# Nanobody substitutions against acyl carrier protein

The target is acyl carrier protein.

Target sequence: MVFEKVKEIIVDQLGVDEEEITLETTFEDLGVDSLDLFQIVIEIEESFNIKIENAEDIKSVKDAVEFIEAQK

Starting nanobody, numbered sequentially rather than by an antibody scheme: QLQLVESGGGLVQAGGSMRLSCAASGTLDDWWMGWHRQAPGKQRELVAKISSSYTVYDDSVKGRFTISRDNTKNTVYLQMNSLKVEDTAVYYCAATDIYEDEFKYWGQGTQVTVSS

The two are predicted to dock like this:
């Protein structure tokens, strides 16, 4: 499931508790800096074999999931 | 649970236009809504899908078909222009939650027949 895989990527990159991650969770809520976000974007691109050209439009877990589902 | 009812199919000549409608029994928030089609002896294939943020089209229909939605009527539309004989199929409305990988809810289907 796309949500579960996105959650796993975030947990692995940030070391946060998976209980903190819901669809409504924003990267701002997690205190993500631009380097962390860039690395999360790269891991998403590699994991789903996609390209994210407008990463600034992806502010929440739901945004990421919706974008990934749009590429399928 | 979401119920879907298609309407608008029928017979049309090649080069013609047709509009399909799909009424949903609930709000469209946080859903992928879409149209799939199945020609005789072929696999069901995605034609187009829409969310609050994105539209996606199969390459074979880009530029000819337009998917849209009316949230006040909980209805999704497929405008089909420049129809070809190969567009002949049963068209199914389908829906899934934004976070699900596979379409979960399906309509009964409506026949579209394009004659030359």
């Amino acid at each position: 499931m796309v949500f579960e895989k996105v959650k796993e990527i975030i947990v692995d990159q940030l070391g946060v508790d998976e209980e903190e991650i819901t669809l409504e969770t924003t990267f701002e809520d997690l205190g993500v800096d631009s380097l962390d976000l860039f690395q999360i974007v790269i891991e998403i691109e590699e994991s789903f074999n996609i390209k994210i050209e407008n990463a600034e439009d992806i502010k929440s877990v739901k945004d990421a999931v919706e974008f990934i589902e749009a590429q399928k | 649970q979401l119920q879907l009812v298609e309407s608008g199919g029928g017979l049309v000549q090649a080069g013609g236009s047709m509009r399909l409608s799909c009424a949903a029994s609930g709000t469209l928030d946080d859903w992928w809504m879409g149209w799939h089609r199945q020609a005789p002896g072929k696999q069901r294939e995605l034609v187009a899908k829409i969310s609050s943020s994105y539209t996606v089209y199969d390459d074979s229909v880009k530029g000819r078909f337009t998917i849209s939605r009316d949230n006040t009527k909980n209805t999704v539309y497929l405008q089909m222009n420049s129809l070809k004989v190969e567009d002949t199929a049963v068209y199914y409305c389908a829906a899934t939650d934004i976070y699900e990988d596979e379409f979960k809810y399906w309509g009964q289907g409506t026949q579209v027949t394009v004659s030359s």

All structures here are predicted, and every reported effect rests on a computed assessment of the interface, not on a measurement.

## Step 1

W to Y at position 32 in CDR1, with E to N at position 100 in CDR3, gives a predicted loss, so the starting design remains the reference. W32 lies against the target's helical residues E66, E69 and A70, while E100 only grazes target M1 and E69. The variant cannot be placed reliably, and neither substitution can be blamed alone.

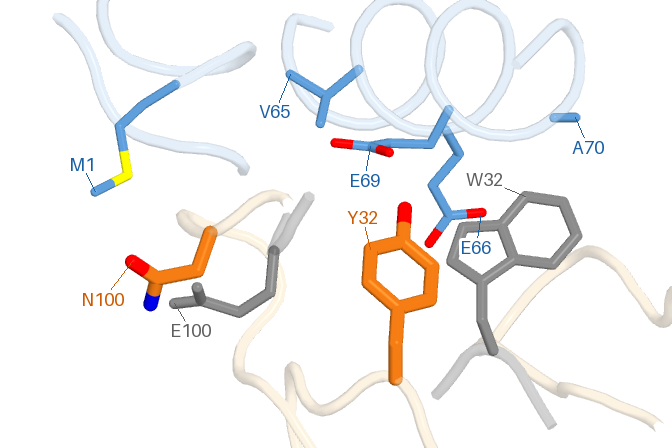
W to Y at position 32 and E to N at position 100, with old side chains gray, new ones orange, and target residues including M1, E66, E69 and A70 blue. Throughout, dashed lines are the polar contacts of just the one model drawn; the discussion ignores those that don't recur across predictions.

## Step 2

I to L at position 98 in CDR3 is expected to help, and the variant becomes the reference. Isoleucine rests on target E66, whereas leucine also reaches L23, K62 and V65. Moving the branch away from the backbone probably lets this hydrophobic side chain fit better between the target's loop and helix. Binder W32 also trades its contact with target E66 for a hydrogen bond to E69.

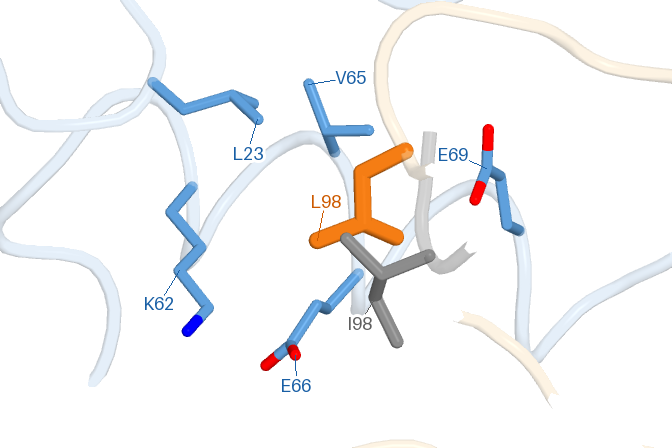
I to L at position 98, beside target L23, K62, V65 and E66.

## Step 3

S to H at position 51 in CDR2 brings a large predicted loss and is dropped. Serine just brushes target E66, and the histidine variant has no dependable placement. There may be too little room for a ring.

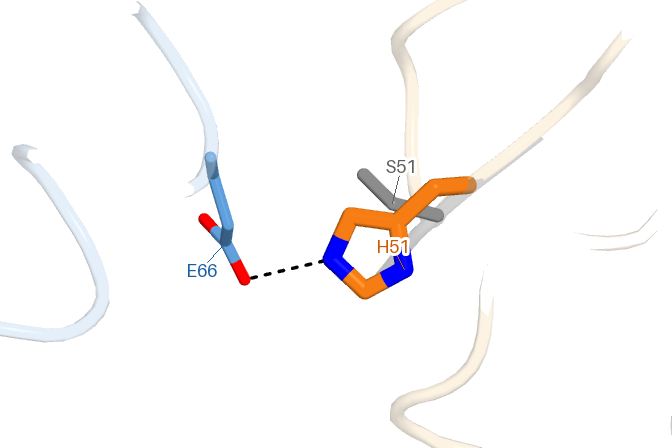
S to H at position 51, beside target E66.

## Step 4

L to E at position 98 is expected to hurt, so leucine stays. The binder shifts, and glutamate meets target M1 in place of L23, K62, V65 and E66. A carboxylate probably suits neither the hydrophobic part of this patch nor the acidic E66.

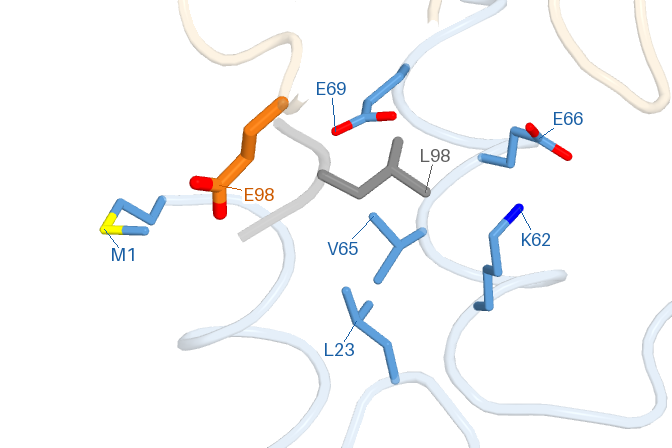
L to E at position 98, with target M1, L23, K62, V65 and E66.

## Step 5

W to Y at position 31 in CDR1 and T to V at position 96 in CDR3 yield a predicted gain, and both enter the reference. Neither position touches the target steadily, before or after. Elsewhere, binder W32 regains target E66, and binder D101 stops resting against target V2. Altered loop shape is a possible cause, but the two contributions cannot be separated.

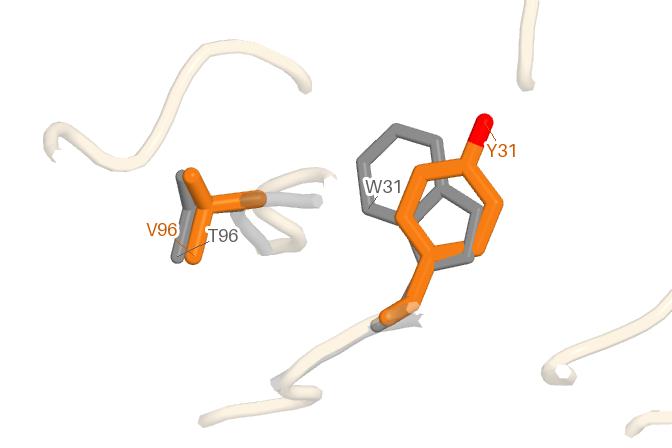
W to Y at position 31 and T to V at position 96, with no target residue close enough to show.

## Step 6

L to E at position 98, tried on the updated reference, produces a large predicted loss and is discarded. Leucine's fit against target L23, K62, V65 and E66 gives way to an uncertain binding arrangement, again suggesting that an acid is unwelcome here.

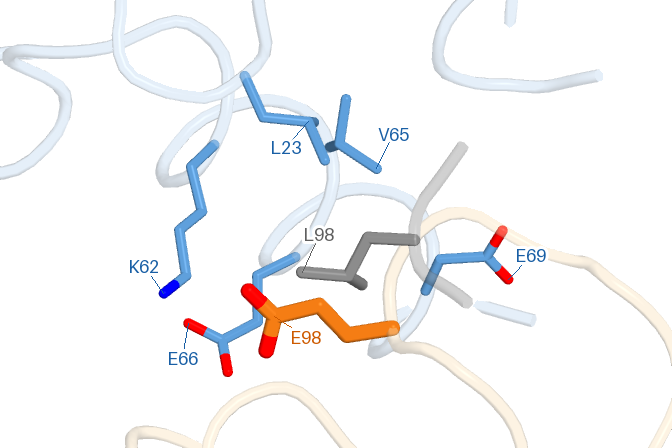
L to E at position 98, near target L23, K62, V65 and E66.

## Step 7

D to S at position 97 in CDR3 is expected to help and is carried forward. Neither residue makes a steady target contact, and binder S51 loses a hydrogen bond to target E66, so the contacts do not explain the gain. Removing a negative charge may ease the approach to this acidic protein.

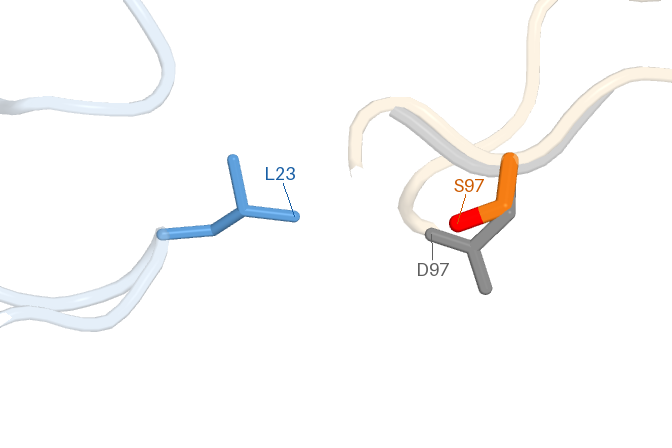
D to S at position 97, with target L23.

## Step 8

L to K at position 98 and Y to W at position 99, both in CDR3, are expected to hurt badly, and neither is kept. In the reference, L98 covers its partly hydrophobic patch, while Y99 leans on target F3 and L23 and hydrogen bonds to the L23 backbone. The variant lacks a trustworthy placement. The new charge, the larger ring or both could be responsible.

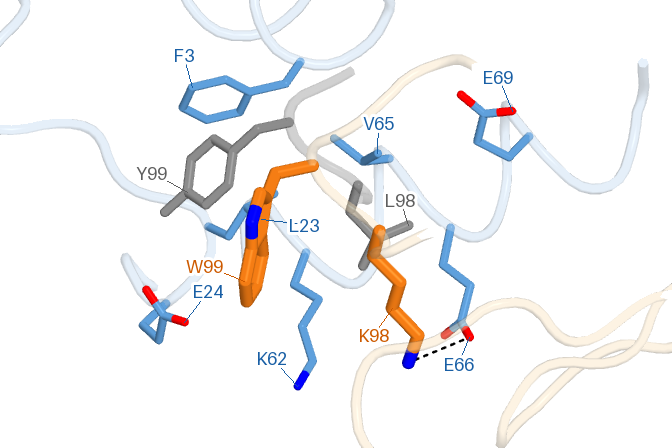
L to K at position 98 and Y to W at position 99, near target F3, L23, V65 and E66.

## Step 9

With W to K at position 32, the predicted loss is large, and tryptophan stays. W32 spans target E66, E69 and A70 and hydrogen bonds to E69, but the lysine variant cannot be positioned with confidence. A complementary charge apparently cannot replace a broad ring against this helix.

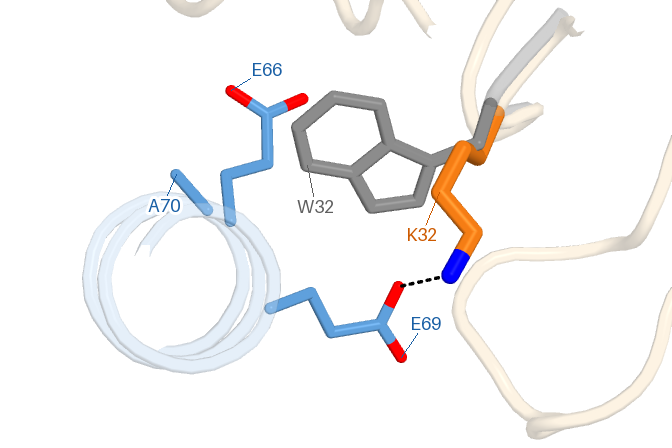
W to K at position 32, beside target E66, E69 and A70.

## Step 10

W to R at position 32 is expected to hurt considerably, leaving the reference unchanged. Arginine forms a salt bridge with target E69 but gives up tryptophan's contacts with E66 and A70. Covering the helix seems to matter more than pairing with one of its charges.

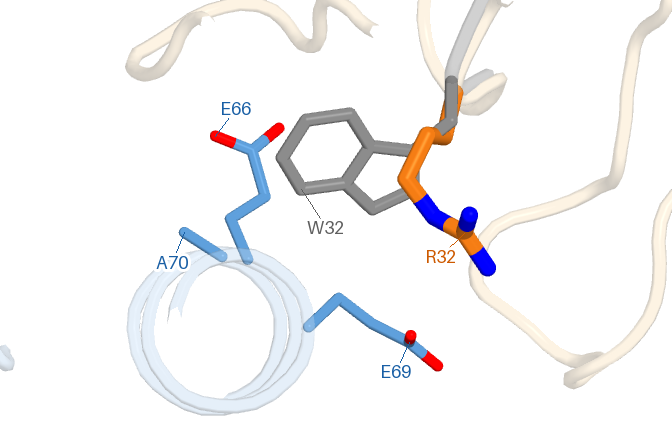
W to R at position 32, beside target E66, E69 and A70.

## Step 11

L to F at position 98 causes a large predicted loss and is set aside. Phenylalanine retains target L23, K62 and E66 but misses V65, and binder W32 loses its hydrogen bond to target E69. New hydrogen bonds from CDR2 to target E66 do not compensate. The site probably needs leucine's shape as well as its hydrophobicity.

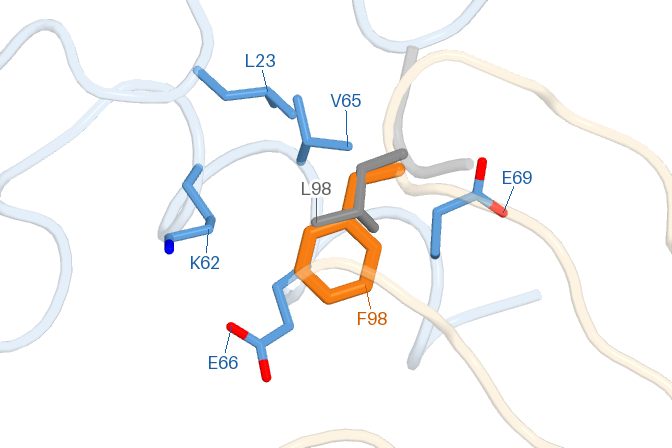
L to F at position 98, with target L23, K62, V65 and E66.

## Step 12

Combining V to M at position 56 in CDR2 with L to H at position 98 gives a large predicted loss, and the reference stands. Methionine touches target A70 as valine does. Histidine loses target K62 but hydrogen bonds to E66 and E69, while binder K49 loses its bond to the target's E69 backbone. The added polar contacts may not repay the cost of burying polar groups, though neither substitution is tested alone.

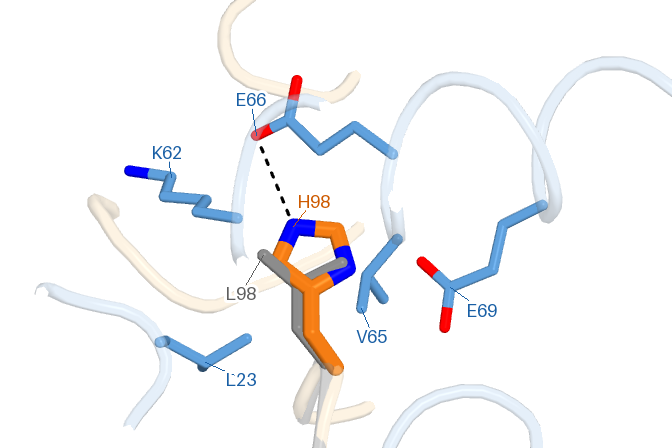
L to H at position 98, with target L23, K62, V65, E66 and E69.

## Step 13

F to W at position 103 in CDR3 brings a predicted gain and joins the reference. Neither ring contacts the target consistently, so the interface offers no direct explanation. The larger ring might support the conformation of CDR3.

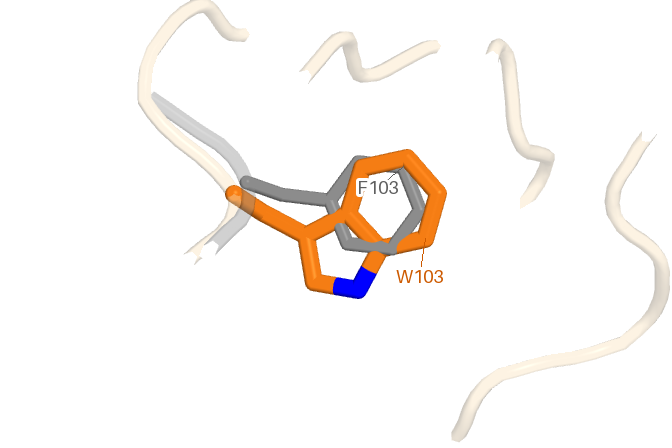
F to W at position 103, with no target residue close enough to show.

## Step 14

Y to K at position 99 and D to F at position 101, both in CDR3, are expected to hurt greatly and are dropped. Lysine still reaches target F3 and L23 but lacks tyrosine's hydrogen bond to the L23 backbone. Phenylalanine stays against target M1 without aspartate's bonds to the M1 and V2 backbone. Losing these anchors plausibly loosens CDR3, although each substitution's share is unknown.

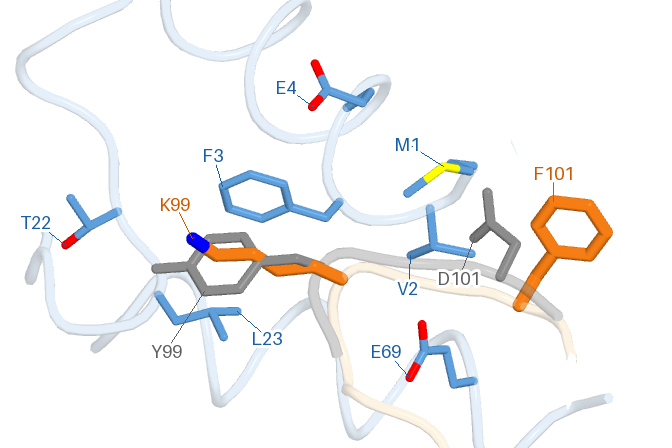
Y to K at position 99 and D to F at position 101, near target M1, V2, F3 and L23.

## Step 15

S to Y at position 51 leads to a large predicted loss, so serine remains. S51 now sits against target E66, and no reliable complex emerges with tyrosine. As with histidine, crowding is a likely cause.

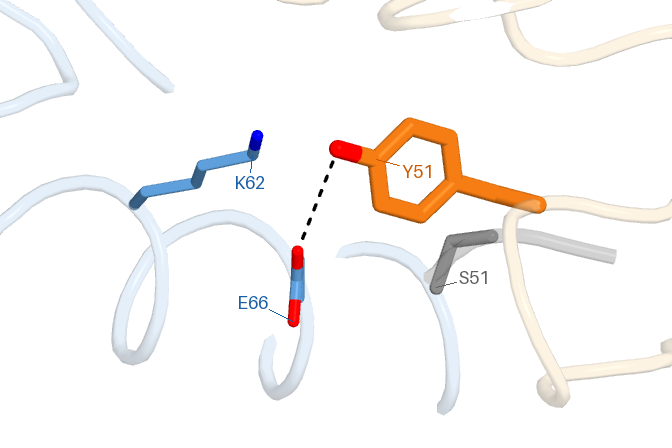
S to Y at position 51, near target K62 and E66.

## Step 16

Y to D at position 99 is expected to hurt and is not adopted. Aspartate still touches target F3 and L23, but the hydrogen bond to the L23 backbone disappears, and binder L98 loses target V65. A short, charged side chain is probably a poor partner for these hydrophobic residues.

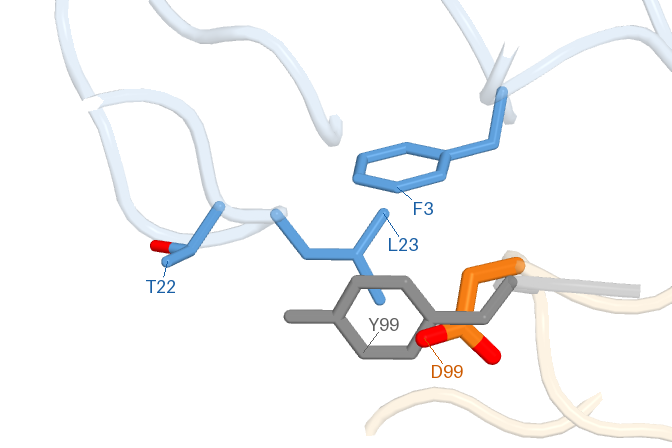
Y to D at position 99, beside target F3, T22 and L23.

## Step 17

W to Y at position 32, now on its own, is predicted to be about neutral, and the reference keeps tryptophan. Tyrosine loses target A70 and the hydrogen bond to E69, but it covers E66 and E69 and bonds to the E66 backbone. Either aromatic ring appears to serve. The loss in step 1 may therefore reflect the substitution at position 100 or the different surrounding sequence.

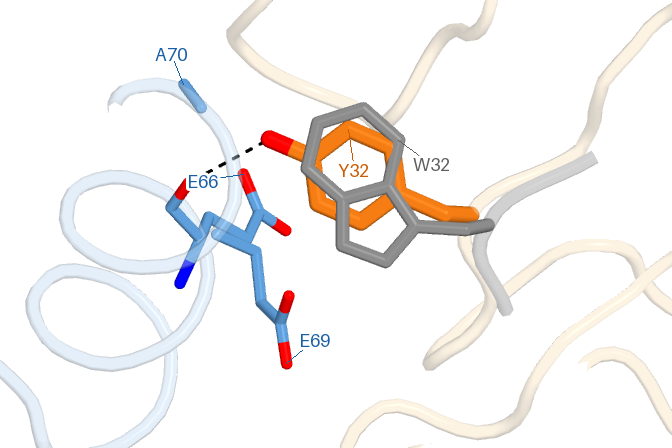
W to Y at position 32, beside target E66, E69 and A70.

## Step 18

For V to L at position 56 with L to R at position 98, the predicted loss is large, and both are discarded. V56 normally meets target A70, and L98 the patch around target V65, but the variant's placement is too uncertain to read. Earlier results at position 98 make arginine the likelier cause, without clearing L56.

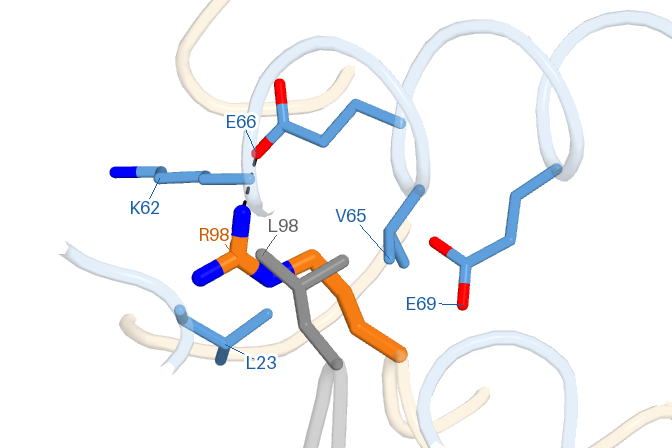
L to R at position 98, near target L23, K62, V65 and E66.

## Step 19

Y to F at position 99 and D to S at position 101 are expected to hurt substantially, so the reference holds. Phenylalanine preserves contact with target F3 and L23 but has no hydroxyl to bond to the L23 backbone. Serine only skims target M1, losing the backbone bonds to M1 and V2. As in step 14, these hydrogen bonds look important, but the two positions cannot be judged separately.

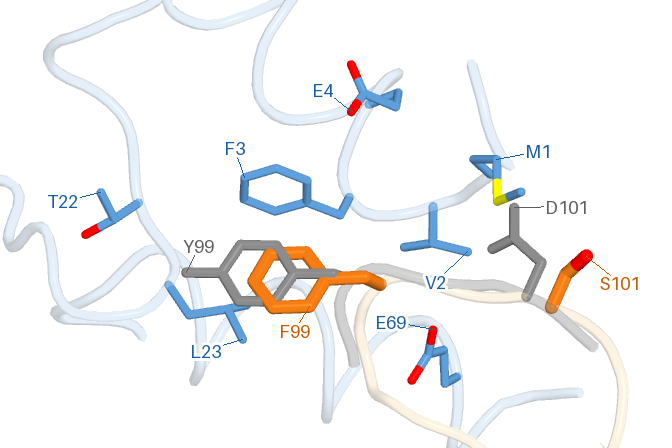
Y to F at position 99 and D to S at position 101, near target M1, V2, F3 and L23.

## The resulting design

The best design is the reference from step 13: QLQLVESGGGLVQAGGSMRLSCAASGTLDDYWMGWHRQAPGKQRELVAKISSSYTVYDDSVKGRFTISRDNTKNTVYLQMNSLKVEDTAVYYCAAVSLYEDEWKYWGQGTQVTVSS

It carries W to Y at position 31, T to V at position 96, D to S at position 97, I to L at position 98 and F to W at position 103. Together they give a large predicted gain over the start, with a confidently modelled interface. Of the new residues, only L98 contacts the target steadily.

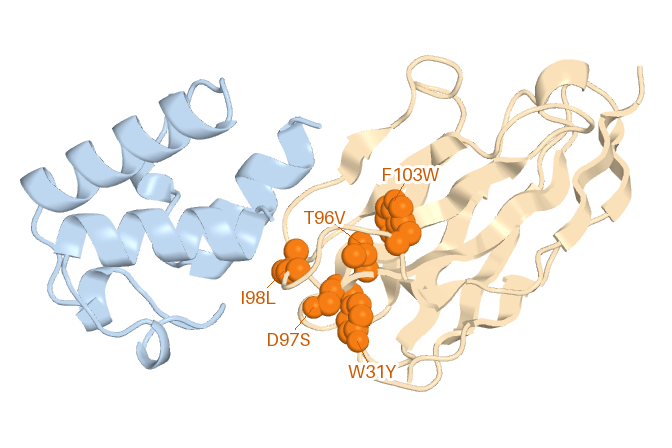
The whole final complex, with the target pale blue, the binder pale orange and the side chains that differ from the start as orange spheres.

## What this target wants from a binder

The predictions favor leucine at binder position 98, bridging target L23 and the helical K62, V65 and E66. They favor an aromatic residue, tryptophan or tyrosine, at position 32 over target E66 and E69, and a small one such as serine at position 51. Binder Y99 and D101 appear to anchor CDR3 through hydrogen bonds to the target backbone, although D101 is never changed alone. CDR positions just outside the interface can also yield predicted gains.

Other modelled contacts complete the site without being tested individually. Binder D30 forms a salt bridge with target K62, binder K49 bonds to the target's E69 backbone, and binder S52 and S53 bond to target E66. Binder Y54 and V56 cover the helix around target A70.

The predictions argue against charged residues or phenylalanine at position 98, rings at position 51, lysine or arginine at position 32, and substitutions that give up CDR3's bonds to the target backbone. Although the target is acidic, they favor close-fitting hydrophobic and aromatic side chains over added positive charge at the contact positions tried.